Researcher: The target is a DUF1801 domain-containing protein from Amycolatopsis, with this sequence: MPKFPTVAEYVAAQPEALRDVYATLLPVLDDAMPAPAVLYHGAPTWKAGKNPVCLAKAYSSYVTLAFWRGQLFDGDLEPSAREMAHVKLRSAEDVDAKQITAWVRQALALETESAA

The starting design is a 69-residue minibinder: MPRPSSGDPLRLAERAERRAERYMRRFVRRHGRRLSEEEYYRLKDGLFWYFVAEFEDPEARRLFRRLAR

In silico complex, binder last:
Amino acid sequence: MPKFPTVAEYVAAQPEALRDVYATLLPVLDDAMPAPAVLYHGAPTWKAGKNPVCLAKAYSSYVTLAFWRGQLFDGDLEPSAREMAHVKLRSAEDVDAKQITAWVRQALALETESAA
Amino acid sequence: MPRPSSGDPLRLAERAERRAERYMRRFVRRHGRRLSEEEYYRLKDGLFWYFVAEFEDPEARRLFRRLAR
């Protein structure tokens, strides 16, 4: 059985600075995505249908917000492997709700294009 | 209009999951079978994110090294 059965329990276990990041980040992503996050391979992950779209994984001093198809956005995300791109969020002030909402809209548009 | 990537997120994730499972089976066979459940998932989840995104997990890496020696 994994250590944390829910996203809320996962967040509660994080250091205070990262809990502050999640407290700001989760409402933005949960509102913009078609469903709230679930734990997926130990990290909060938002899906569209079966497809993972973005994730918010905590490390020791930052939360990595990553999009599976983030290199296909018009955004200032750091490239990761394949099509993925990410940003590191070290404090609640790093959470830009307007920018994140814009990234989510682009990600969901890509999911619609792929389904068509 | 750009061509769709060959990197379908669901297929990439499923492939990474299978790679992580295979690695964990070999690791356990080679280095011991008495991982705690927490240790097992920390290692496997670290591998998954490394295989799908090349995200490095220093805690998982330290744990692999400790358990291997």
């Amino acid at each position: 059985m994994p250590k944390f059965p829910t996203v809320a329990e996962y967040v509660a276990a994080q250091p205070e600075a990262l809990r502050d990041v999640y407290a700001t980040l989760l409402p933005v992503l949960d509102d913009a995505m078609p469903a709230p996050a679930v734990l997926y391979h130990g990290a909060p992950t938002w899906k569209a249908g079966k497809n993972p779209v973005c994730l918010a994984k905590a490390y020791s001093s930052y939360v990595t917000l990553a999009f599976w198809r983030g290199q296909l956005f018009d955004g200032d995300l750091e490239p990761s492997a394949r099509e993925m791109a990410h940003v590191k969020l070290r404090s609640a002030e790093d959470v830009d709700a307007k920018q994140i909402t814009a990234w989510v809209r682009q990600a969901l548009a890509l999911e619609t294009e792929s389904a068509a | 209009m750009p061509r769709p990537s060959s990197g379908d997120p669901l297929r990439l994730a499923e492939r990474a999951e299978r790679r992580a499972e295979r690695y964990m089976r070999r690791f356990v066979r080679r280095h011991g079978r008495r991982l705690s459940e927490e240790e097992y998932y920390r290692l496997k989840d670290g591998l998954f994110w490394y295989f799908v995104a090349e995200f490095e997990d220093p805690e998982a890496r330290r744990l692999f090294r400790r358990l291997a020696r």

Where does it sit?

Modeller: Across several target strands and loops, where the aromatic Tyr40, His41 and Trp68 lie alongside Leu55, Met84 and the basic Lys57, Arg69 and Arg82. None of these binders has been made or assayed, so structures and outcomes alike are predictions.

Researcher: Each round alters the incumbent, the best binder so far. What does Glu56Asp do?

Modeller: Predicted affinity is about the same. Both acids only graze target Tyr59 from a binder loop, so shortening the side chain has little to disturb. Glu56 stays.

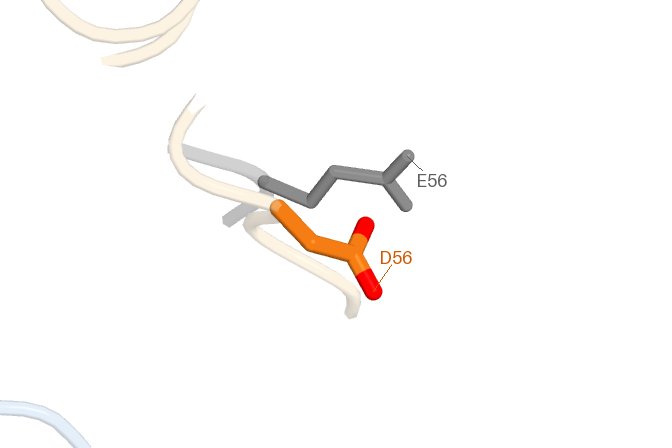
Glu56Asp, old side chain in gray and new in orange, with no target residue, blue in these close-ups, near enough to draw. These views use one predicted model apiece and draw its polar contacts as dashes; a bond that most other predictions lack is treated as absent in the text.

Researcher: And Leu10Arg + Arg42Tyr?

Modeller: The pair comes out level in the prediction and is dropped. In the first helix, Arg10 rests against target Lys50, which leucine only brushes. In the second, Tyr42 removes a positive charge near target Lys3 but finds no steady partner. Binder Glu37 and Tyr41 lose target Met1, so gains and losses may cancel.

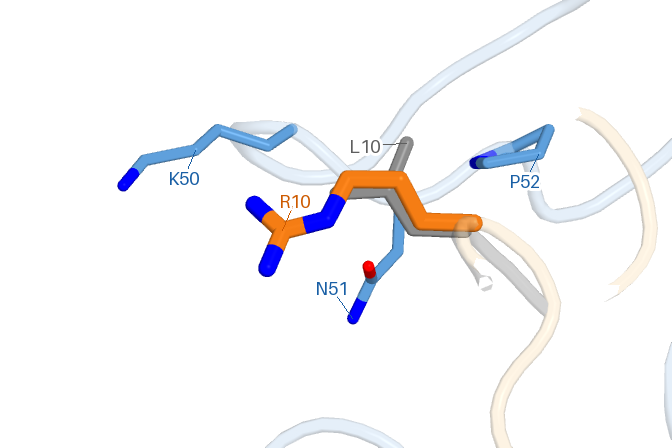
Leu10Arg beside target Lys50, Asn51 and Pro52.

Researcher: What about Tyr41Lys + Glu54Arg?

Modeller: Predicted affinity falls sharply. In the incumbent, Tyr41 in the second helix lies against target Met1 and Pro2, and loop residue Glu54 against target Ala81. The variant cannot be placed reliably. Adding positive charge near a basic site may hurt, but neither change is isolated.

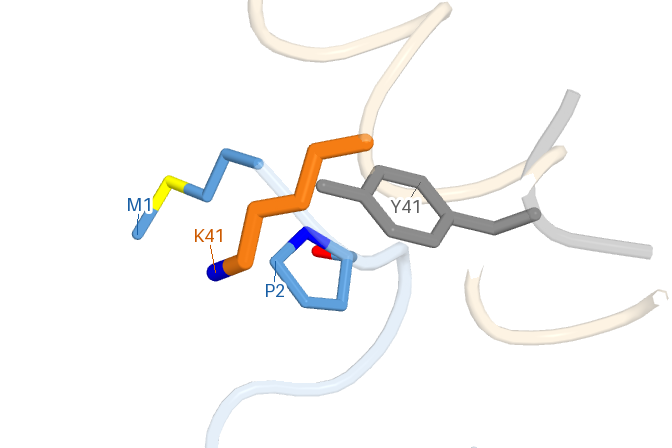
Tyr41Lys overlaid on the earlier pose, with target Met1 and Pro2.

Researcher: How does Pro9Phe + Ala13Glu fare?

Modeller: It comes out ahead in the prediction and becomes the incumbent. Both changes are in the first helix. Pro9 contacts target Pro52, Trp68 and Arg69, whereas Phe9 lies against Arg82 and Glu83. Ala13 simply touches target Tyr40; the longer Glu13 contacts both Tyr40 and Trp68 and hydrogen-bonds to each. A carboxylate suits their hydroxyl and indole NH donors, though this round cannot divide the credit. Elsewhere, binder Ser6 gains a hydrogen bond to target Glu111, while binder Asp57 loses its salt bridge to target Lys57.

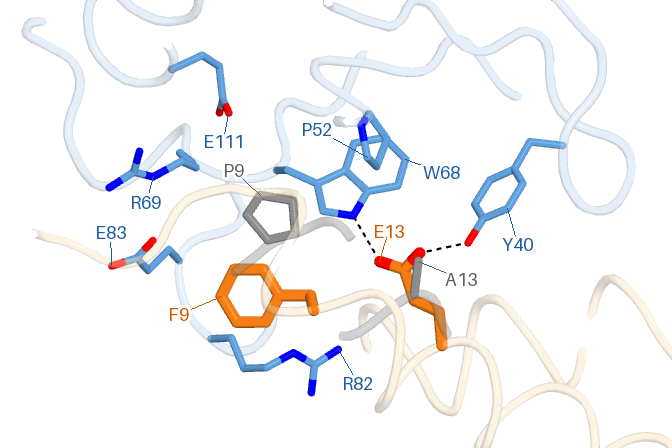
Pro9Phe + Ala13Glu among target Tyr40, Pro52, Trp68, Arg69, Arg82 and Glu83.

Researcher: What happens with Pro4Met?

Modeller: Predicted affinity rises, and Met4 is carried forward. This loop position keeps its backbone hydrogen bond to target Arg69, adds one to Glu83, and settles against Arg82 and Glu83. Replacing proline frees a backbone NH and supplies a flexible side chain, either of which could help. Nearby, binder Ser6 gains hydrogen bonds to target Asn51 and Arg69, and binder Arg3 no longer sits near the like charge of Arg69.

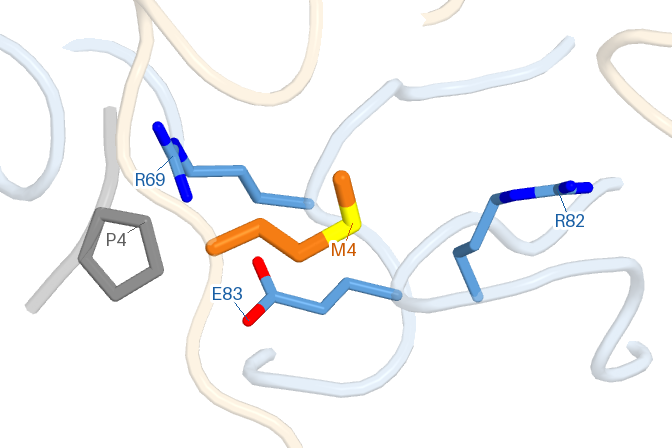
Pro4Met with target Arg69, Arg82 and Glu83.

Researcher: And Glu38Ala?

Modeller: Predicted affinity hardly moves, so Glu38 stays. By now this second-helix glutamate has no steady target contact, and alanine's new contact with target Met1 seems to add little.

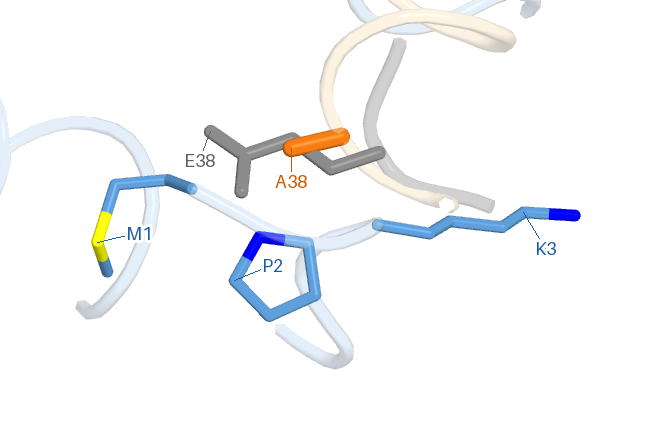
Glu38Ala near target Met1, Pro2 and Lys3.

Researcher: What does Phe48Leu + Val52Met do?

Modeller: It is predicted to destabilize the complex severely. In the incumbent's second helix, Phe48 lies against target Tyr40 and His41, and Val52 makes a backbone hydrogen bond to target Arg82. No dependable pose emerges for the variant, so the lost ring, the longer methionine or both could be responsible.

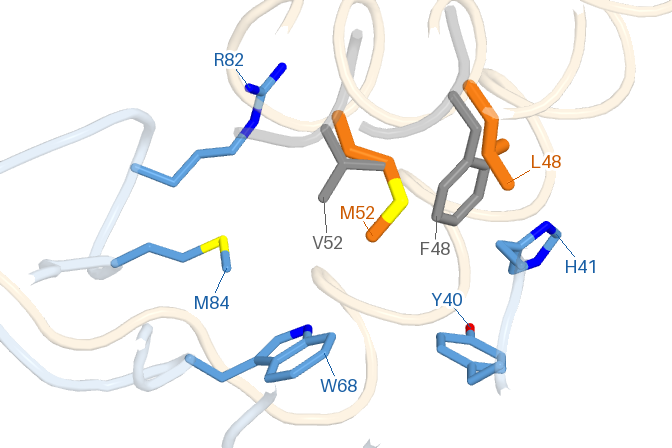
Phe48Leu + Val52Met on the earlier pose, with target Tyr40, His41, Trp68, Arg82 and Met84.

Researcher: How about Glu13Arg?

Modeller: It comes out far behind in the prediction, with its placement uncertain. Glu13 can accept hydrogen bonds from target Tyr40 and Trp68. Arginine is a longer, positively charged donor, and probably cannot fill that role.

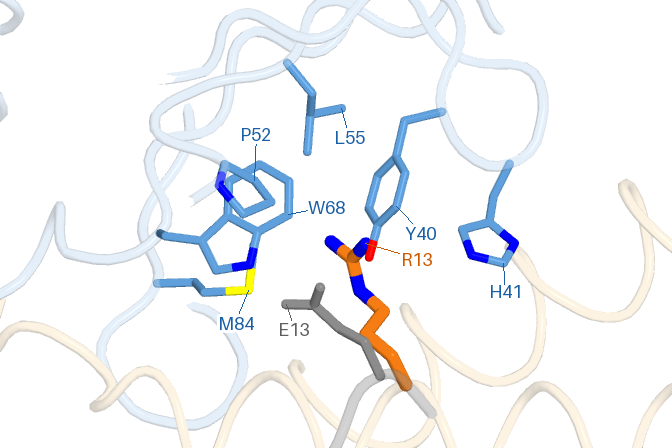
Glu13Arg superimposed on the earlier pose, with target residues including Tyr40 and Trp68.

Researcher: And Pro2His + Phe48Leu?

Modeller: Predicted affinity decreases greatly, and the pose is again unreliable. Binder Pro2, in the opening loop, only skims target Glu83, while Phe48 meets the rings of target Tyr40 and His41. Suspicion falls on Phe48Leu, which two poor variants now share, though neither isolates it.

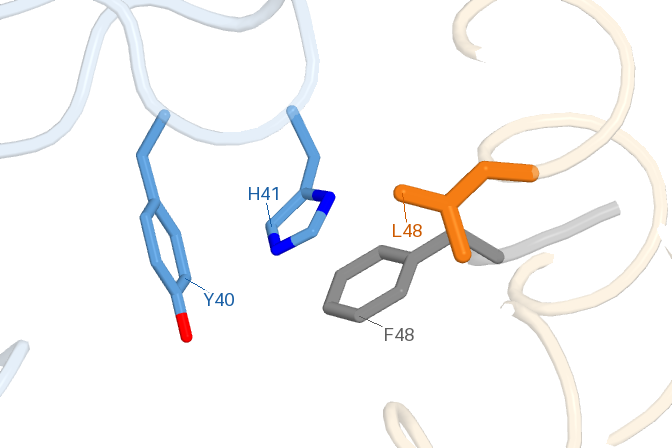
Phe48Leu placed on the earlier pose, beside target Tyr40 and His41.

Researcher: What comes of Pro2Ile + Glu54Leu?

Modeller: Predicted affinity falls steeply, with no trustworthy pose to inspect. The old contacts, binder Pro2 grazing target Glu83 and Glu54 resting on target Ala81, do not explain so large a loss. Glu54 is also replaced in the poor third round, but each time with another change.

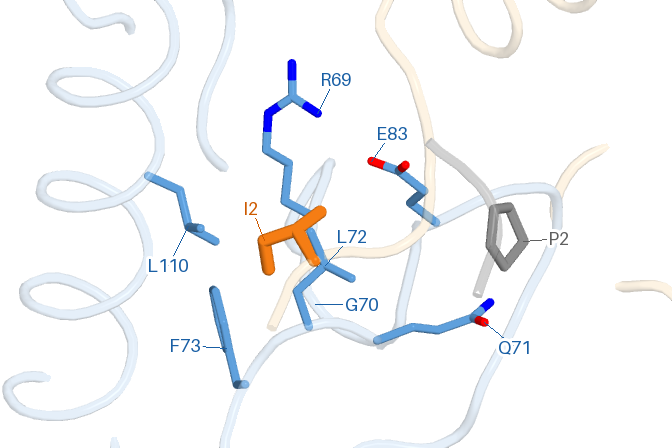
Pro2Ile on the earlier pose, with target residues including Arg69, Leu72 and Glu83.

Researcher: And Glu37Val?

Modeller: The prediction is a tie, and the incumbent stands. Glu37 in the second helix touches target Met1, while valine has no steady contact, suggesting that this one is dispensable.

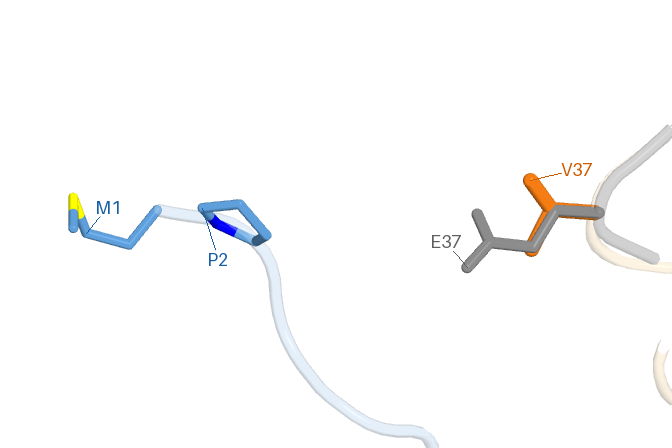
Glu37Val near target Met1 and Pro2.

Researcher: What does Phe9Asn do?

Modeller: It leaves predicted affinity about level, so Phe9 stays. The ring contacts target Trp68, Arg69, Arg82 and Met84. Asparagine keeps Trp68 and hydrogen-bonds to Arg82, which also gains a salt bridge with binder Glu13. Polar interactions appear to make up for the lost packing.

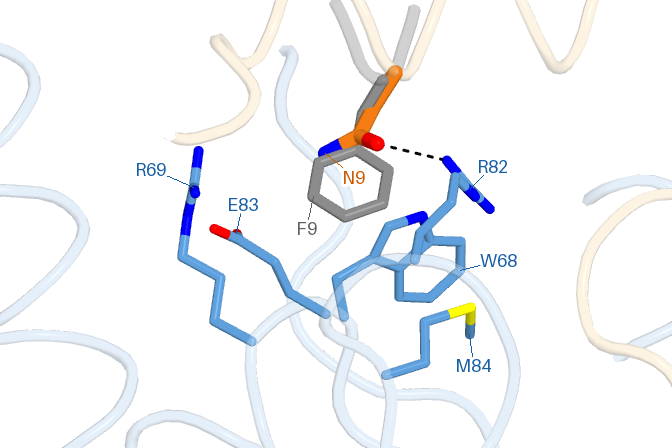
Phe9Asn among target Trp68, Arg69, Arg82, Glu83 and Met84.

Researcher: How does Glu13Ser fare?

Modeller: It is predicted to destabilize the complex greatly. Serine scarcely reaches target Tyr40 and Trp68, and both hydrogen bonds disappear. Binder Ser6 also loses its bond to target Arg69, and Phe9 its contacts with target Arg82 and Met84. Together with the arginine result, this suggests that position 13 works best with both glutamate's reach and its accepting oxygens.

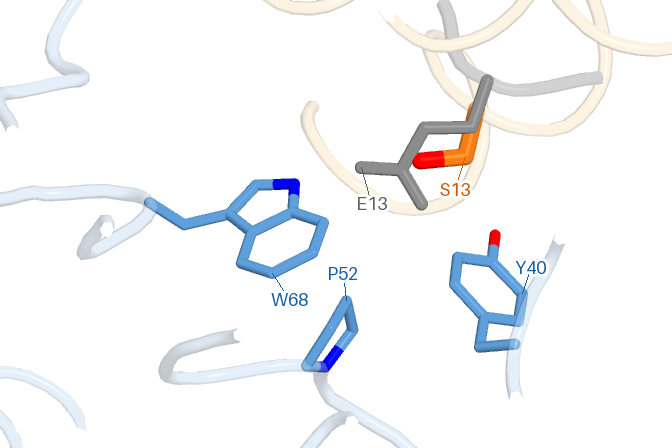
Glu13Ser with target Tyr40, Pro52 and Trp68.

Researcher: What about Asp57His + Glu59Asp?

Modeller: The pair comes out far behind in the prediction. Loop residue Asp57 lies against target Tyr59, and Glu59 in the binder's third helix against target Ser60. Neither replacement holds a steady contact, and binder Ser6 and Phe9 lose interactions with target Arg69 and Arg82, respectively. The blame cannot be divided.

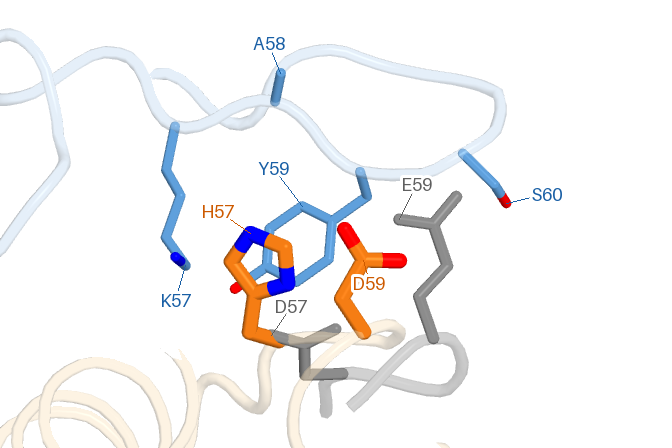
Asp57His + Glu59Asp beside target Lys57, Ala58, Tyr59 and Ser60.

Researcher: And Asp57Tyr?

Modeller: Predicted affinity decreases. Tyrosine touches target Tyr59 just as aspartate does, so the contacts give no clear reason. A small acid may simply suit the neighborhood of target Lys57 better, even without a salt bridge.

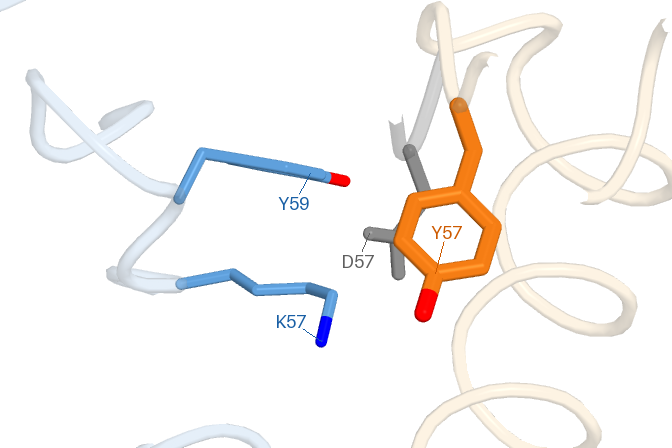
Asp57Tyr with target Lys57 and Tyr59.

Researcher: What happens with Glu54Pro?

Modeller: Predicted affinity is essentially unchanged, and Glu54 stays. Proline loosens the contact with target Ala81, while binder Phe48 loses target Tyr40 and binder Ala53 loses target Met84. An acid therefore seems unnecessary here, so its removal alone is unlikely to explain the earlier pairs carrying Arg54 or Leu54.

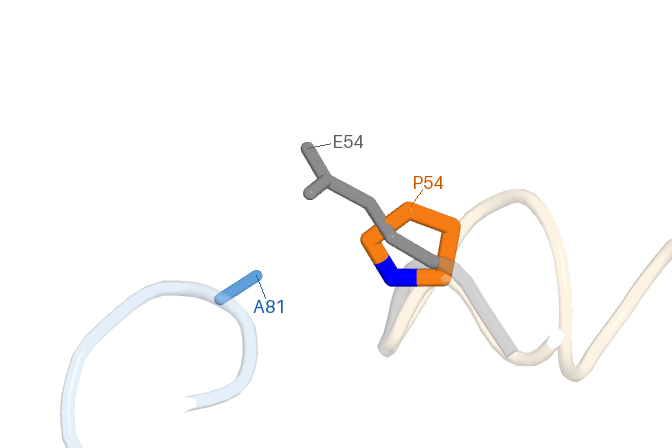
Glu54Pro next to target Ala81.

Researcher: And Pro2His by itself?

Modeller: It comes out even in the prediction and is not kept. Histidine, like proline, only brushes target Glu83. That points to Phe48Leu as the damaging half of their earlier pairing.

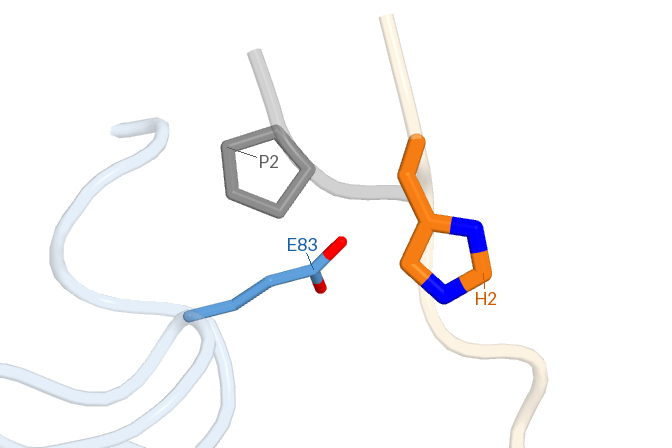
Pro2His near target Glu83.

Researcher: What does Phe48Asn do?

Modeller: Predicted affinity falls a long way, and the binder has no reliable placement. A small amide replaces the ring that meets target Tyr40 and His41. Since hydrophobic leucine also appears inadequate, the broad aromatic face is probably what matters.

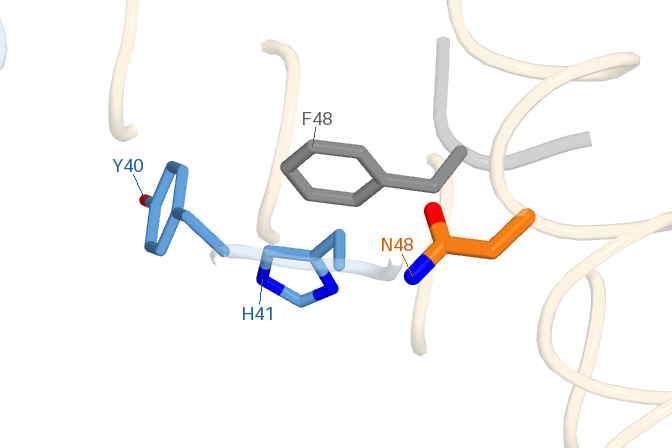
Phe48Asn overlaid on the earlier pose, with target Tyr40 and His41.

Researcher: Which design is best overall?

Modeller: The one carrying Pro4Met + Pro9Phe + Ala13Glu, which comes out far ahead of the start in the prediction: MPRMSSGDFLRLEERAERRAERYMRRFVRRHGRRLSEEEYYRLKDGLFWYFVAEFEDPEARRLFRRLAR

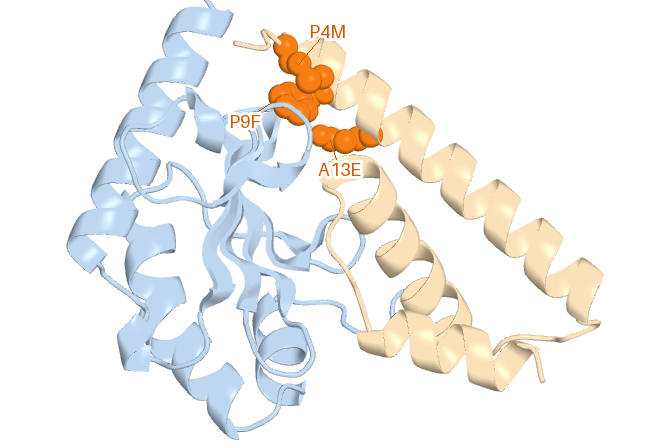
The whole final complex, target pale blue and binder pale orange, with side chains that differ from the start as orange spheres.

Researcher: So what does this target want from a binder?

Modeller: The predictions favor engaging its aromatic residues from two helices: a glutamate at binder position 13 to hydrogen-bond with target Tyr40 and Trp68, and a phenylalanine at 48 against Tyr40 and His41. They prefer methionine to proline at 4, beside target Arg82 and Glu83, and aspartate to tyrosine at 57. Position 9 accepts either phenylalanine's packing or asparagine's hydrogen bonding. Binder Trp49 and Phe55 also lie broadly across the target's strands, though no round probes them.

The changes to avoid are a short or positive side chain at 13, loss of the ring at 48, and Asp57His + Glu59Asp. The pairs containing Arg54 or Leu54 also fare badly, although proline is tolerated there. Single changes at binder positions 2, 37, 38 and 56, where contact is light or absent, make little predicted difference.